The starting design is a nanobody modeled against a betaproteobacterial DNA (cytosine-5-)-methyltransferase, or possibly a single domain of it. It sits side-on, using a face of its framework as well as its CDR loops.

Target sequence: MTDAERLLWKRLRGCQVKGYKFRRQHPFNDFILDFVCLEAKLVIEIDGGQHNGSTQDVVRDQVLENAGFRVMRFWNNQVLNEIESVVESIWLELERLNPSPPQPSP

Starting nanobody: QLQLVESGGGLVQAGGSLRLSCTASGSDYTMGWFRQGPGKEREFVAYISWRNGSTYYADSVKGRFTISRDNAKNTLYLQMNSLKSEDTAVYYCAASVYGRVGSDTVWGKGTRVTVSS

In silico complex, binder last:
Amino acid sequence: MTDAERLLWKRLRGCQVKGYKFRRQHPFNDFILDFVCLEAKLVIEIDGGQHNGSTQDVVRDQVLENAGFRVMRFWNNQVLNEIESVVESIWLELERLNPSPPQPSP
Amino acid sequence: QLQLVESGGGLVQAGGSLRLSCTASGSDYTMGWFRQGPGKEREFVAYISWRNGSTYYADSVKGRFTISRDNAKNTLYLQMNSLKSEDTAVYYCAASVYGRVGSDTVWGKGTRVTVSS
């Protein structure tokens, strides 16, 4: 795991973000997802600058989309330098996809 | 439909300076510079945070390179001073819609910088 992956995992693990469970290095078909929340069908990928829209990248993205997954990508250095903003963005996307239920009255 | 156009690359002697420019066809993007040296993977150089304008640099360029952005012109700059032979690379402008699902990095075509001794 890269330093950026380790830092982000520290913030995602243990259901710390809206109570959702994230998994790391999750196998999916013939590739490995950096982070995934299966309940919300949200994939988080960290990009070190090598992702370039190649044929393999396009096939992977299409397979994920067809399976109903949404992918958020962050640059490696965004994670390292702005971890709080990255986590906030993930929190907001989870809220958009699966809004918190109304709070029960006492 | 975001398009990035780099310019300003060239041949420069070690210790010299160059300024790269990147013009975007739109706005509201996190923007930065990456570079790829001969036989190497593309690597991060610098970016400007869209949220607060803070600048961040790779350790190898800190103190020598300065990134800046003119929002009125949608233009990203990289001022490169005290250039070294290891700075020889193709430099790419990069942009991403920060935190947007389904978005991928948009890359420019690159501008070549060669630092001679």

Numbering runs sequentially along each chain and follows no antibody scheme. Binder residues Thr30, Phe34, Tyr47, Ala94, Ser96 and Thr105 surround Trp75, on a strand of the target. On one side, the CDR2 region meets the target from Asn77 to Glu88. On the other, CDR3 runs along target residues Arg70 to Phe74. The structures are all computed, so every effect on binding is a prediction rather than a measurement.

## Y47T

Binder Tyr47, at the edge of CDR2, lies against target Trp75, Asn77, Gln78 and Glu82 and forms a hydrogen bond with Glu82. The predicted effect of threonine here is strongly negative. The mutant cannot be placed reliably on the target. A short, branched side chain probably can neither cover the same surface as the ring nor reach the carboxylate.

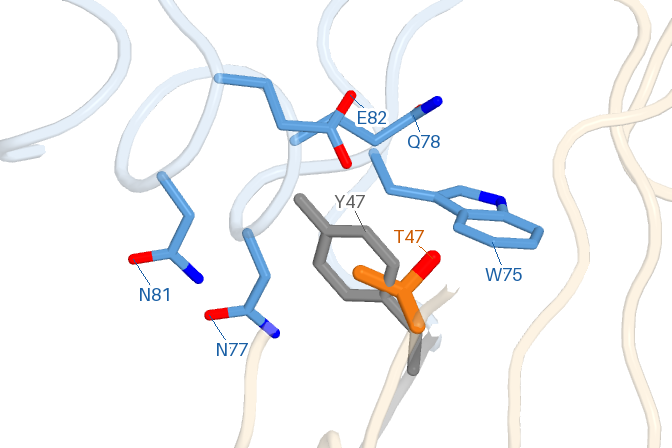
Y47T, with the old side chain in gray, the new one in orange, and target Trp75, Asn77, Gln78, Asn81 and Glu82 in blue. Throughout, dashed lines are the polar contacts of just the one model drawn; some don't hold up in repeat predictions, and the text doesn't count them.

## T30S

In CDR1, Thr30 rests on target Trp75, and serine removes its methyl group while keeping the hydroxyl. The mutation is predicted to be neutral, and the starting design remains the template. Ser30 only grazes target Trp75 and Gln78, a loss of packing that this particular background appears to absorb.

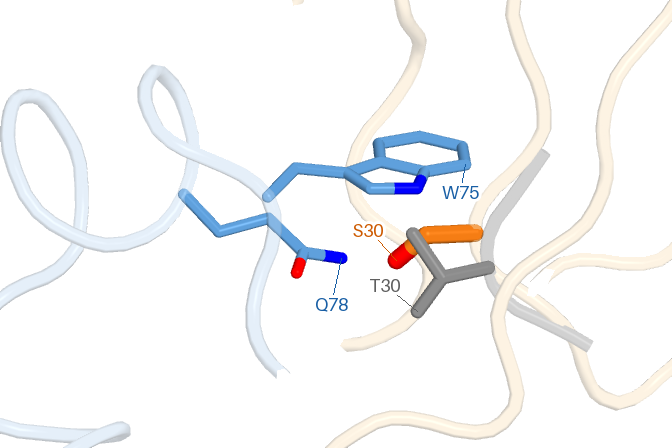
T30S beside target Trp75 and Gln78.

## A94L

Ala94, at the base of CDR3, touches target Trp75. With leucine in its place, predicted affinity falls sharply. No dependable binding mode emerges. Leucine often pairs well with an indole ring, so the likely difficulty is space: a methyl group already reaches the target from here.

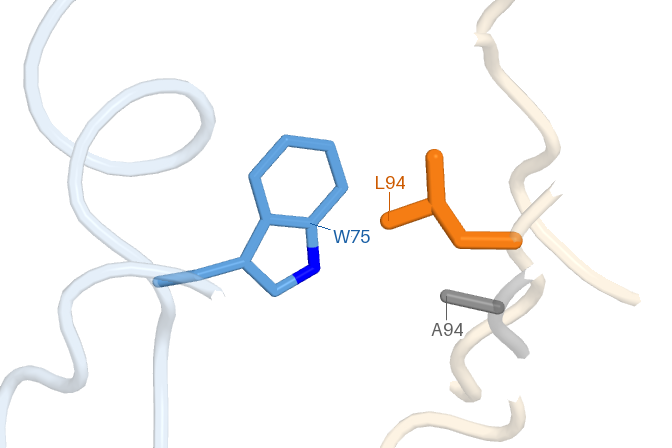
A94L next to target Trp75.

## R100Y

Arg100 of CDR3 makes only glancing contact with target Val71. The tyrosine mutant ranks far worse than the template and has no well-defined pose. So slight a contact does not explain the loss, although the positive charge or the shape of the loop may matter.

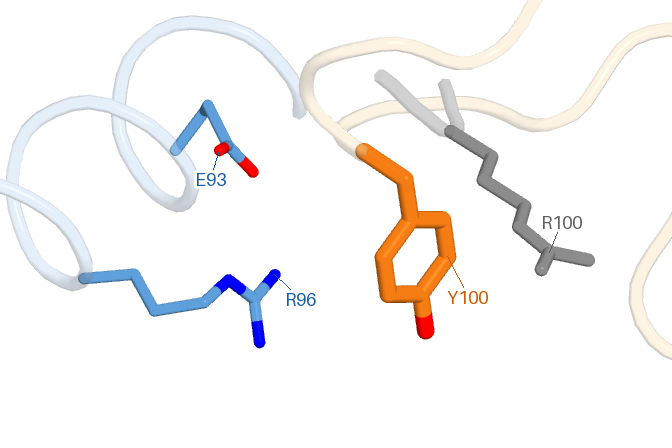
R100Y with target Glu93 and Arg96.

## S96M

Ser96, also in CDR3, packs against target Trp75. Methionine is predicted to be beneficial, and this mutant becomes the template. Met96 keeps the tryptophan contact and extends to target Arg73 and Phe74. Its flexible, nonpolar chain plausibly fills space that serine leaves open, outweighing the loss of a hydrogen bond from binder Arg42 to the backbone of target Gly49.

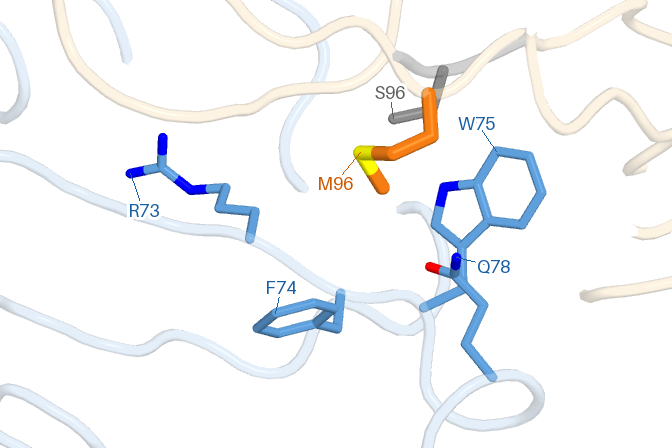
S96M among target Arg73, Phe74, Trp75 and Gln78.

## T105I

Near the end of CDR3, Thr105 both packs against target Trp75 and forms a hydrogen bond with it. Isoleucine keeps the branching but has no hydroxyl. Predicted affinity falls steeply relative to the S96M template.

Ile105 touches target Asp47 and Trp75, but the hydrogen bond is gone. Binder Thr30 also loses its packing on the tryptophan, and binder Asp104 its bond to target His51. The missing hydroxyl and added bulk seem to disturb several neighbors at once.

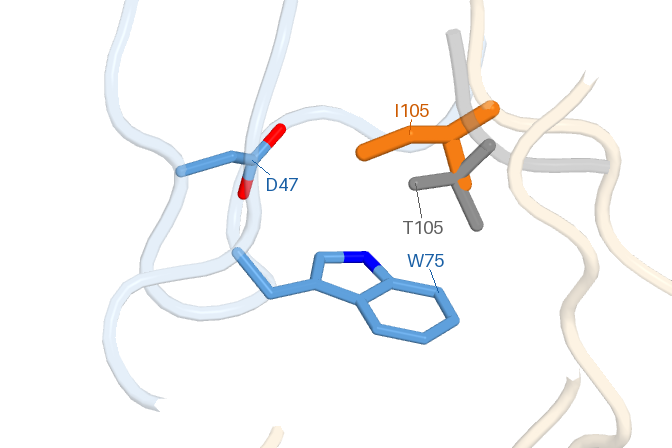
T105I with target Asp47 and Trp75.

## T105L

Leucine offers a differently branched hydrocarbon in place of binder Thr105 and its hydrogen bond to target Trp75. It is predicted to be strongly deleterious. Leu105 retains only the packing, and binder Asp104 again loses its bond to target His51. A new hydrogen bond between binder Tyr98 and target Gln78 does not compensate. The similar results for two isomers suggest that polarity and size matter more here than branching.

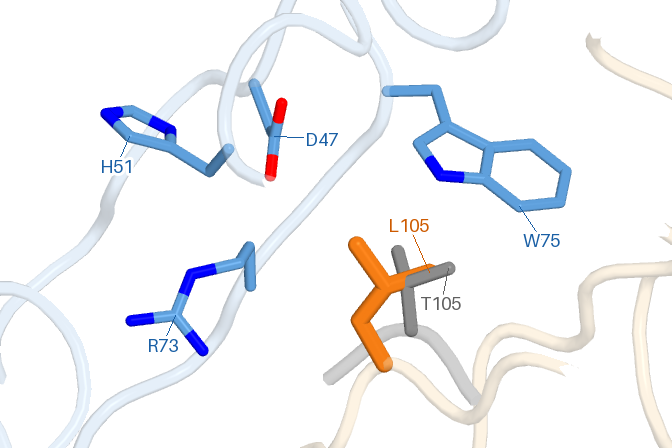
T105L amid target Asp47, His51, Arg73 and Trp75.

## M96G

Binder Met96 spans target Arg73, Phe74 and Trp75, and glycine removes that side chain entirely. The mutant ranks worse. Gly96 makes no persistent contact, although binder Arg42 gains hydrogen bonds to target Gly49 and Gln50 and binder Tyr98 settles against target Arg73. With serine and glycine both ranking below methionine, side-chain packing is the probable source of its advantage.

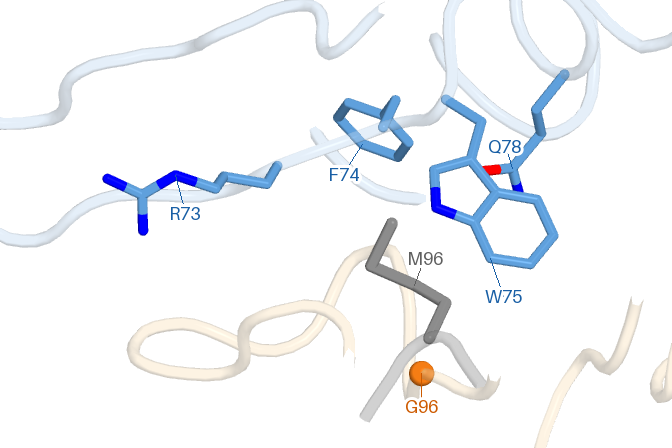
M96G with target Arg73, Phe74, Trp75 and Gln78.

## A94M

The methyl group of binder Ala94, which abuts target Trp75, is extended to an unbranched methionine. The predicted effect is strongly negative, and the model finds no convincing placement. Flexibility apparently cannot make up for excess volume at a site that also rejects leucine.

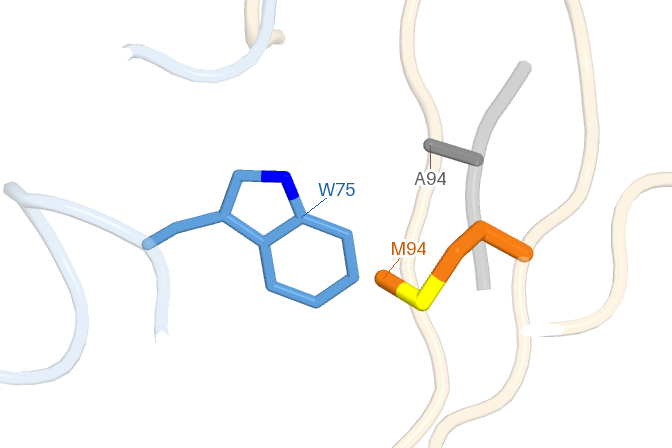
A94M beside target Trp75.

## Y47A

In the current template, binder Tyr47 covers target Trp75, Asn77, Gln78 and Glu82, with hydrogen bonds to Glu82 and the Asn77 backbone. Truncation to alanine ranks far worse. As with threonine, the pose becomes uncertain. Both mutations remove the ring and its hydroxyl together, so they cannot separate the value of packing from that of hydrogen bonding.

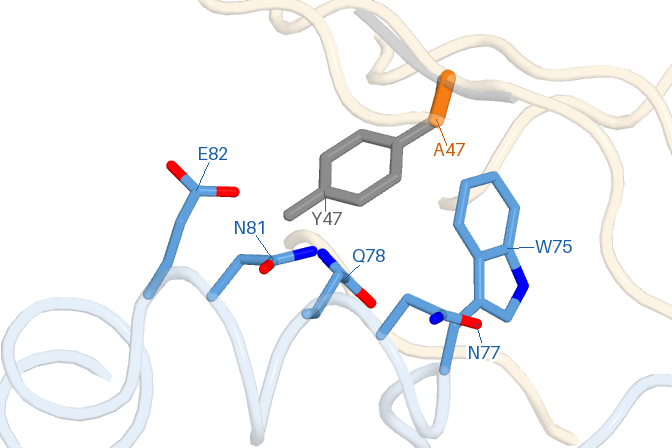
Y47A laid onto the template's pose, with target Trp75, Asn77, Gln78, Asn81 and Glu82.

## T30S in the Met96 template

Serine again replaces binder Thr30 against target Trp75, now with Met96 present in the binder. This time predicted affinity falls sharply. Ser30 merely brushes target Trp75 and Gln78, just as it does in the starting background, so the contacts do not account for the difference. A mutation that is neutral in one template need not be neutral in the next.

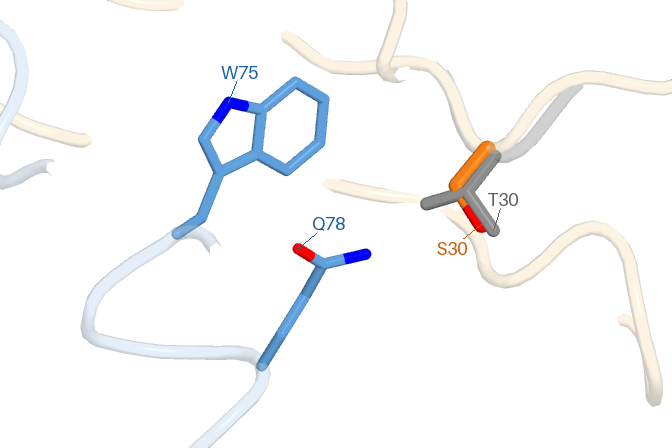
T30S shown with target Trp75 and Gln78.

## A94I

Isoleucine puts a branch close to the backbone where binder Ala94 meets target Trp75. The mutation is predicted to be highly deleterious and leaves no trustworthy pose. Three larger hydrophobic residues of different shapes give the same result, which points to a tight steric limit.

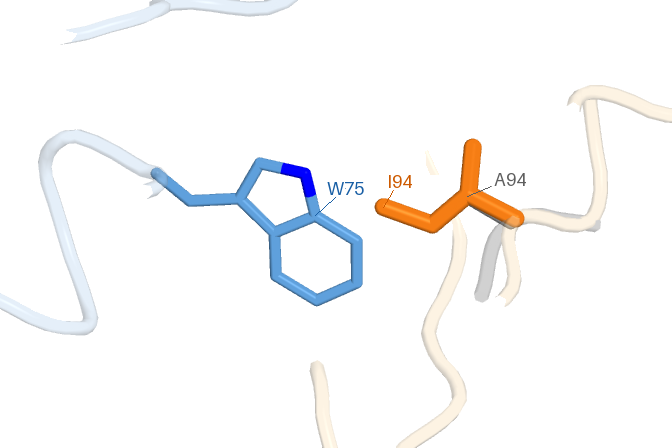
A94I superimposed on the template's pose, next to target Trp75.

## T105R

Binder Thr105, hydrogen-bonded to target Trp75, gives way to a long, positively charged arginine. The mutant ranks far below the template. Arg105 forms salt bridges with target Asp47 and Asp57, but it approaches the like charge of target Arg73 and gives up the tryptophan. Binder Asp104 and Trp107 both lose their hydrogen bonds to target His51. The new ion pairs seem a poor exchange for the close polar fit around threonine.

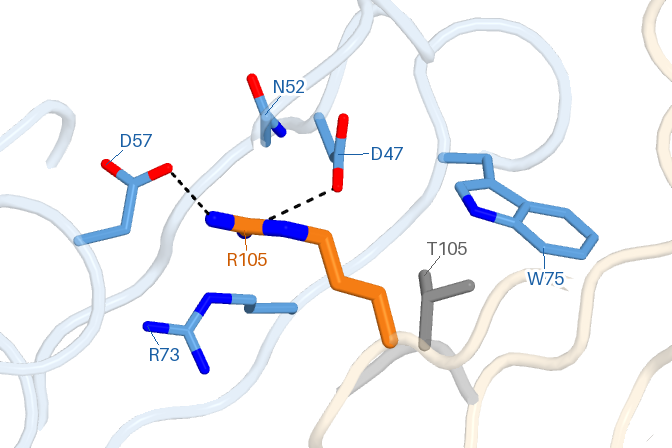
T105R with target Asp47, Asn52, Asp57, Arg73 and Trp75.

## S103V

Ser103 of CDR3 pairs its backbone with those of target Val71 and Arg73, and its hydroxyl also bonds to the Arg73 backbone. The predicted effect of valine is negative. Val103 loses these bonds and only skims target Val71, while binder Glu41 and Arg42 gain contacts with target Gln50. Valine generally suits strands, but here the serine hydroxyl probably helps hold the two backbones together.

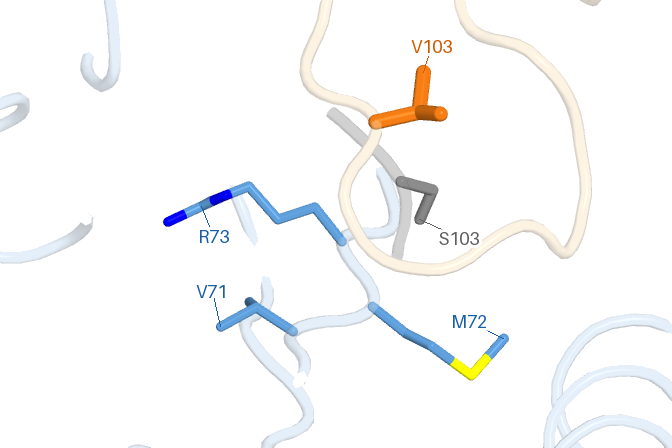
S103V alongside target Val71, Met72 and Arg73.

## D104E

Binder Asp104 forms a hydrogen bond with target His51 and a salt bridge with target Arg73, while lying near the target's acidic Asp47 and Asp61. Glutamate keeps the charge and adds one methylene. Predicted affinity falls. Glu104 has no stable partner, although binder Glu41 gains a contact with target Gln50. In this patch of mixed charge, the exact reach of the carboxylate appears to matter.

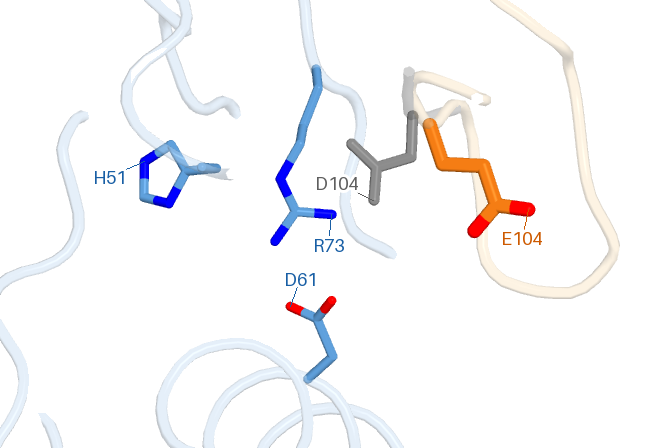
D104E with target His51, Asp61 and Arg73.

## G32W

Gly32, on the binder strand that follows CDR1, is in marginal contact with target Trp75. Tryptophan at this position is predicted to be strongly deleterious. The nanobody adopts a different pose, in which its Trp32 lies against target Val59. The original interface probably has no room for a second indole.

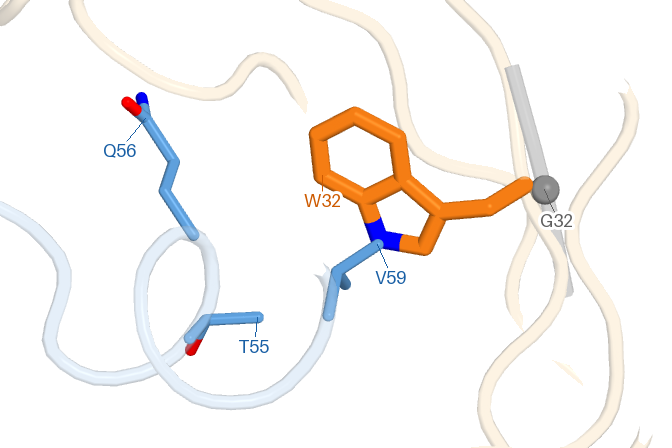
G32W with the old binder laid onto the new pose, showing target Thr55, Gln56 and Val59.

## G102T

In this template, Gly102 of CDR3 lightly contacts target Arg70 and Val71. The threonine mutant ranks far worse, and its position on the target is unresolved. The sparse contacts offer no explanation. Glycine may allow a backbone conformation, or a close approach to the target strand, that a branched residue prevents.

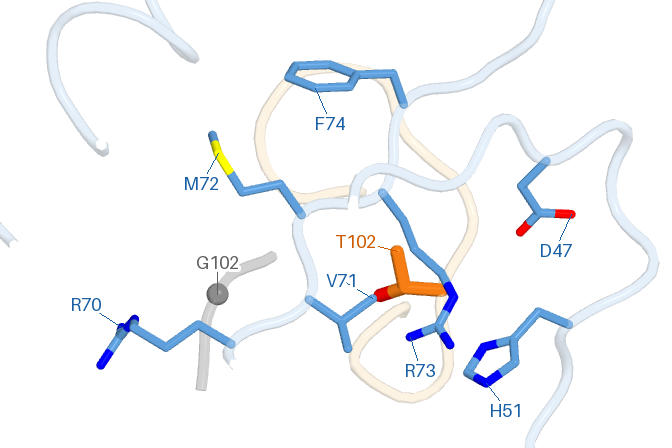
G102T placed on the template's pose, with target Asp47, His51 and Arg70 through Phe74.

## Y98F

Tyr98 of CDR3 sits loosely by target Met72, Phe74 and Ser89 in the Met96 template. Phenylalanine removes only its hydroxyl. Predicted affinity rises, and the mutant becomes the template.

Phe98 packs against target Phe74, Gln78, Ser85 and Val86, and binder Arg42 gains a backbone hydrogen bond to target Gln50. Without a hydroxyl that needs water or a bonding partner, the ring can probably settle more closely between the target's strand and helices.

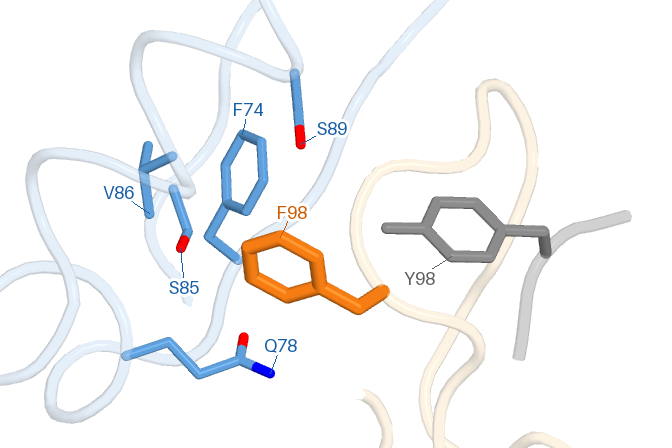
Y98F with the old binder laid onto the new pose, showing target Phe74, Gln78, Ser85, Val86 and Ser89.

## S49T

Ser49 in CDR2 forms a hydrogen bond with target Glu82, and threonine adds a methyl beside its hydroxyl. Against the S96M/Y98F template, the predicted effect is strongly negative. With no reliable pose the cause is uncertain, but the methyl may crowd its neighbors or turn the hydroxyl away from the carboxylate.

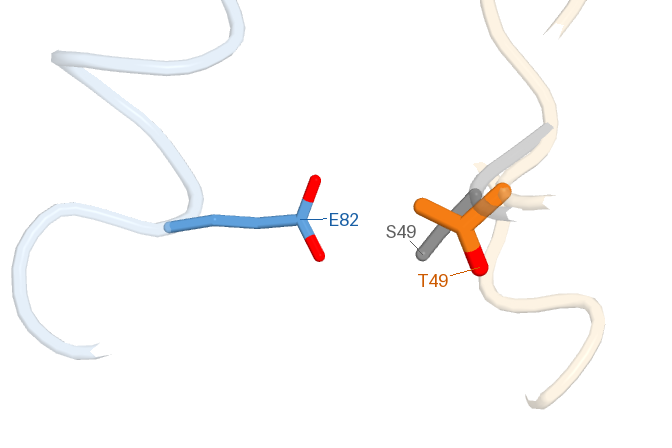
S49T overlaid on the template's pose, beside target Glu82.

## The resulting design

The best design is S96M/Y98F, which ranks far better than the starting nanobody and has a confidently predicted interface.

Final sequence: QLQLVESGGGLVQAGGSLRLSCTASGSDYTMGWFRQGPGKEREFVAYISWRNGSTYYADSVKGRFTISRDNAKNTLYLQMNSLKSEDTAVYYCAAMVFGRVGSDTVWGKGTRVTVSS

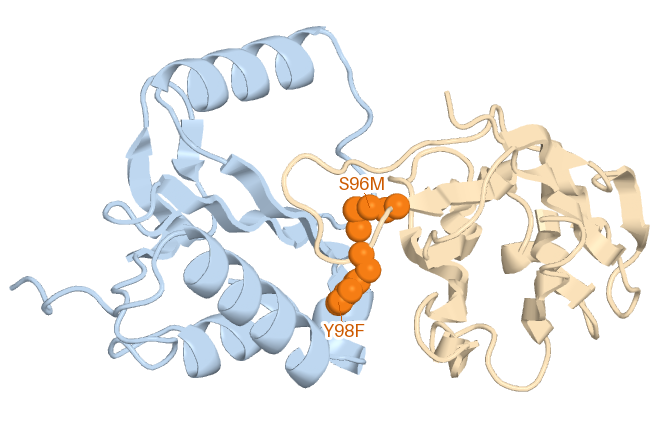
The final complex, with the target in pale blue, the binder in pale orange, and the side chains of binder Met96 and Phe98 as orange spheres.

The predictions favor a binder that closely encloses target Trp75. On the binder, this calls for a large aromatic tyrosine at 47, very small residues at 32 and 94, and threonines at 30 and 105, the latter supplying a hydrogen bond. The predicted gains lie just beside this center, around target Phe74, where a flexible nonpolar chain at binder position 96 and a phenyl ring at 98 extend the packing.

The polar contacts favor short side chains: binder Ser49 for target Glu82, Ser103 for the target strand's backbone, and Asp104 for target His51. Binder Arg100 and Gly102 are also best retained, though their roles are less clear. The changes to avoid are added bulk at binder positions 32 and 94, truncation at 47 or 96, loss of the hydroxyl at 103 or 105, and even conservative substitutions that trim Thr30 or alter the shape of Ser49 or Asp104.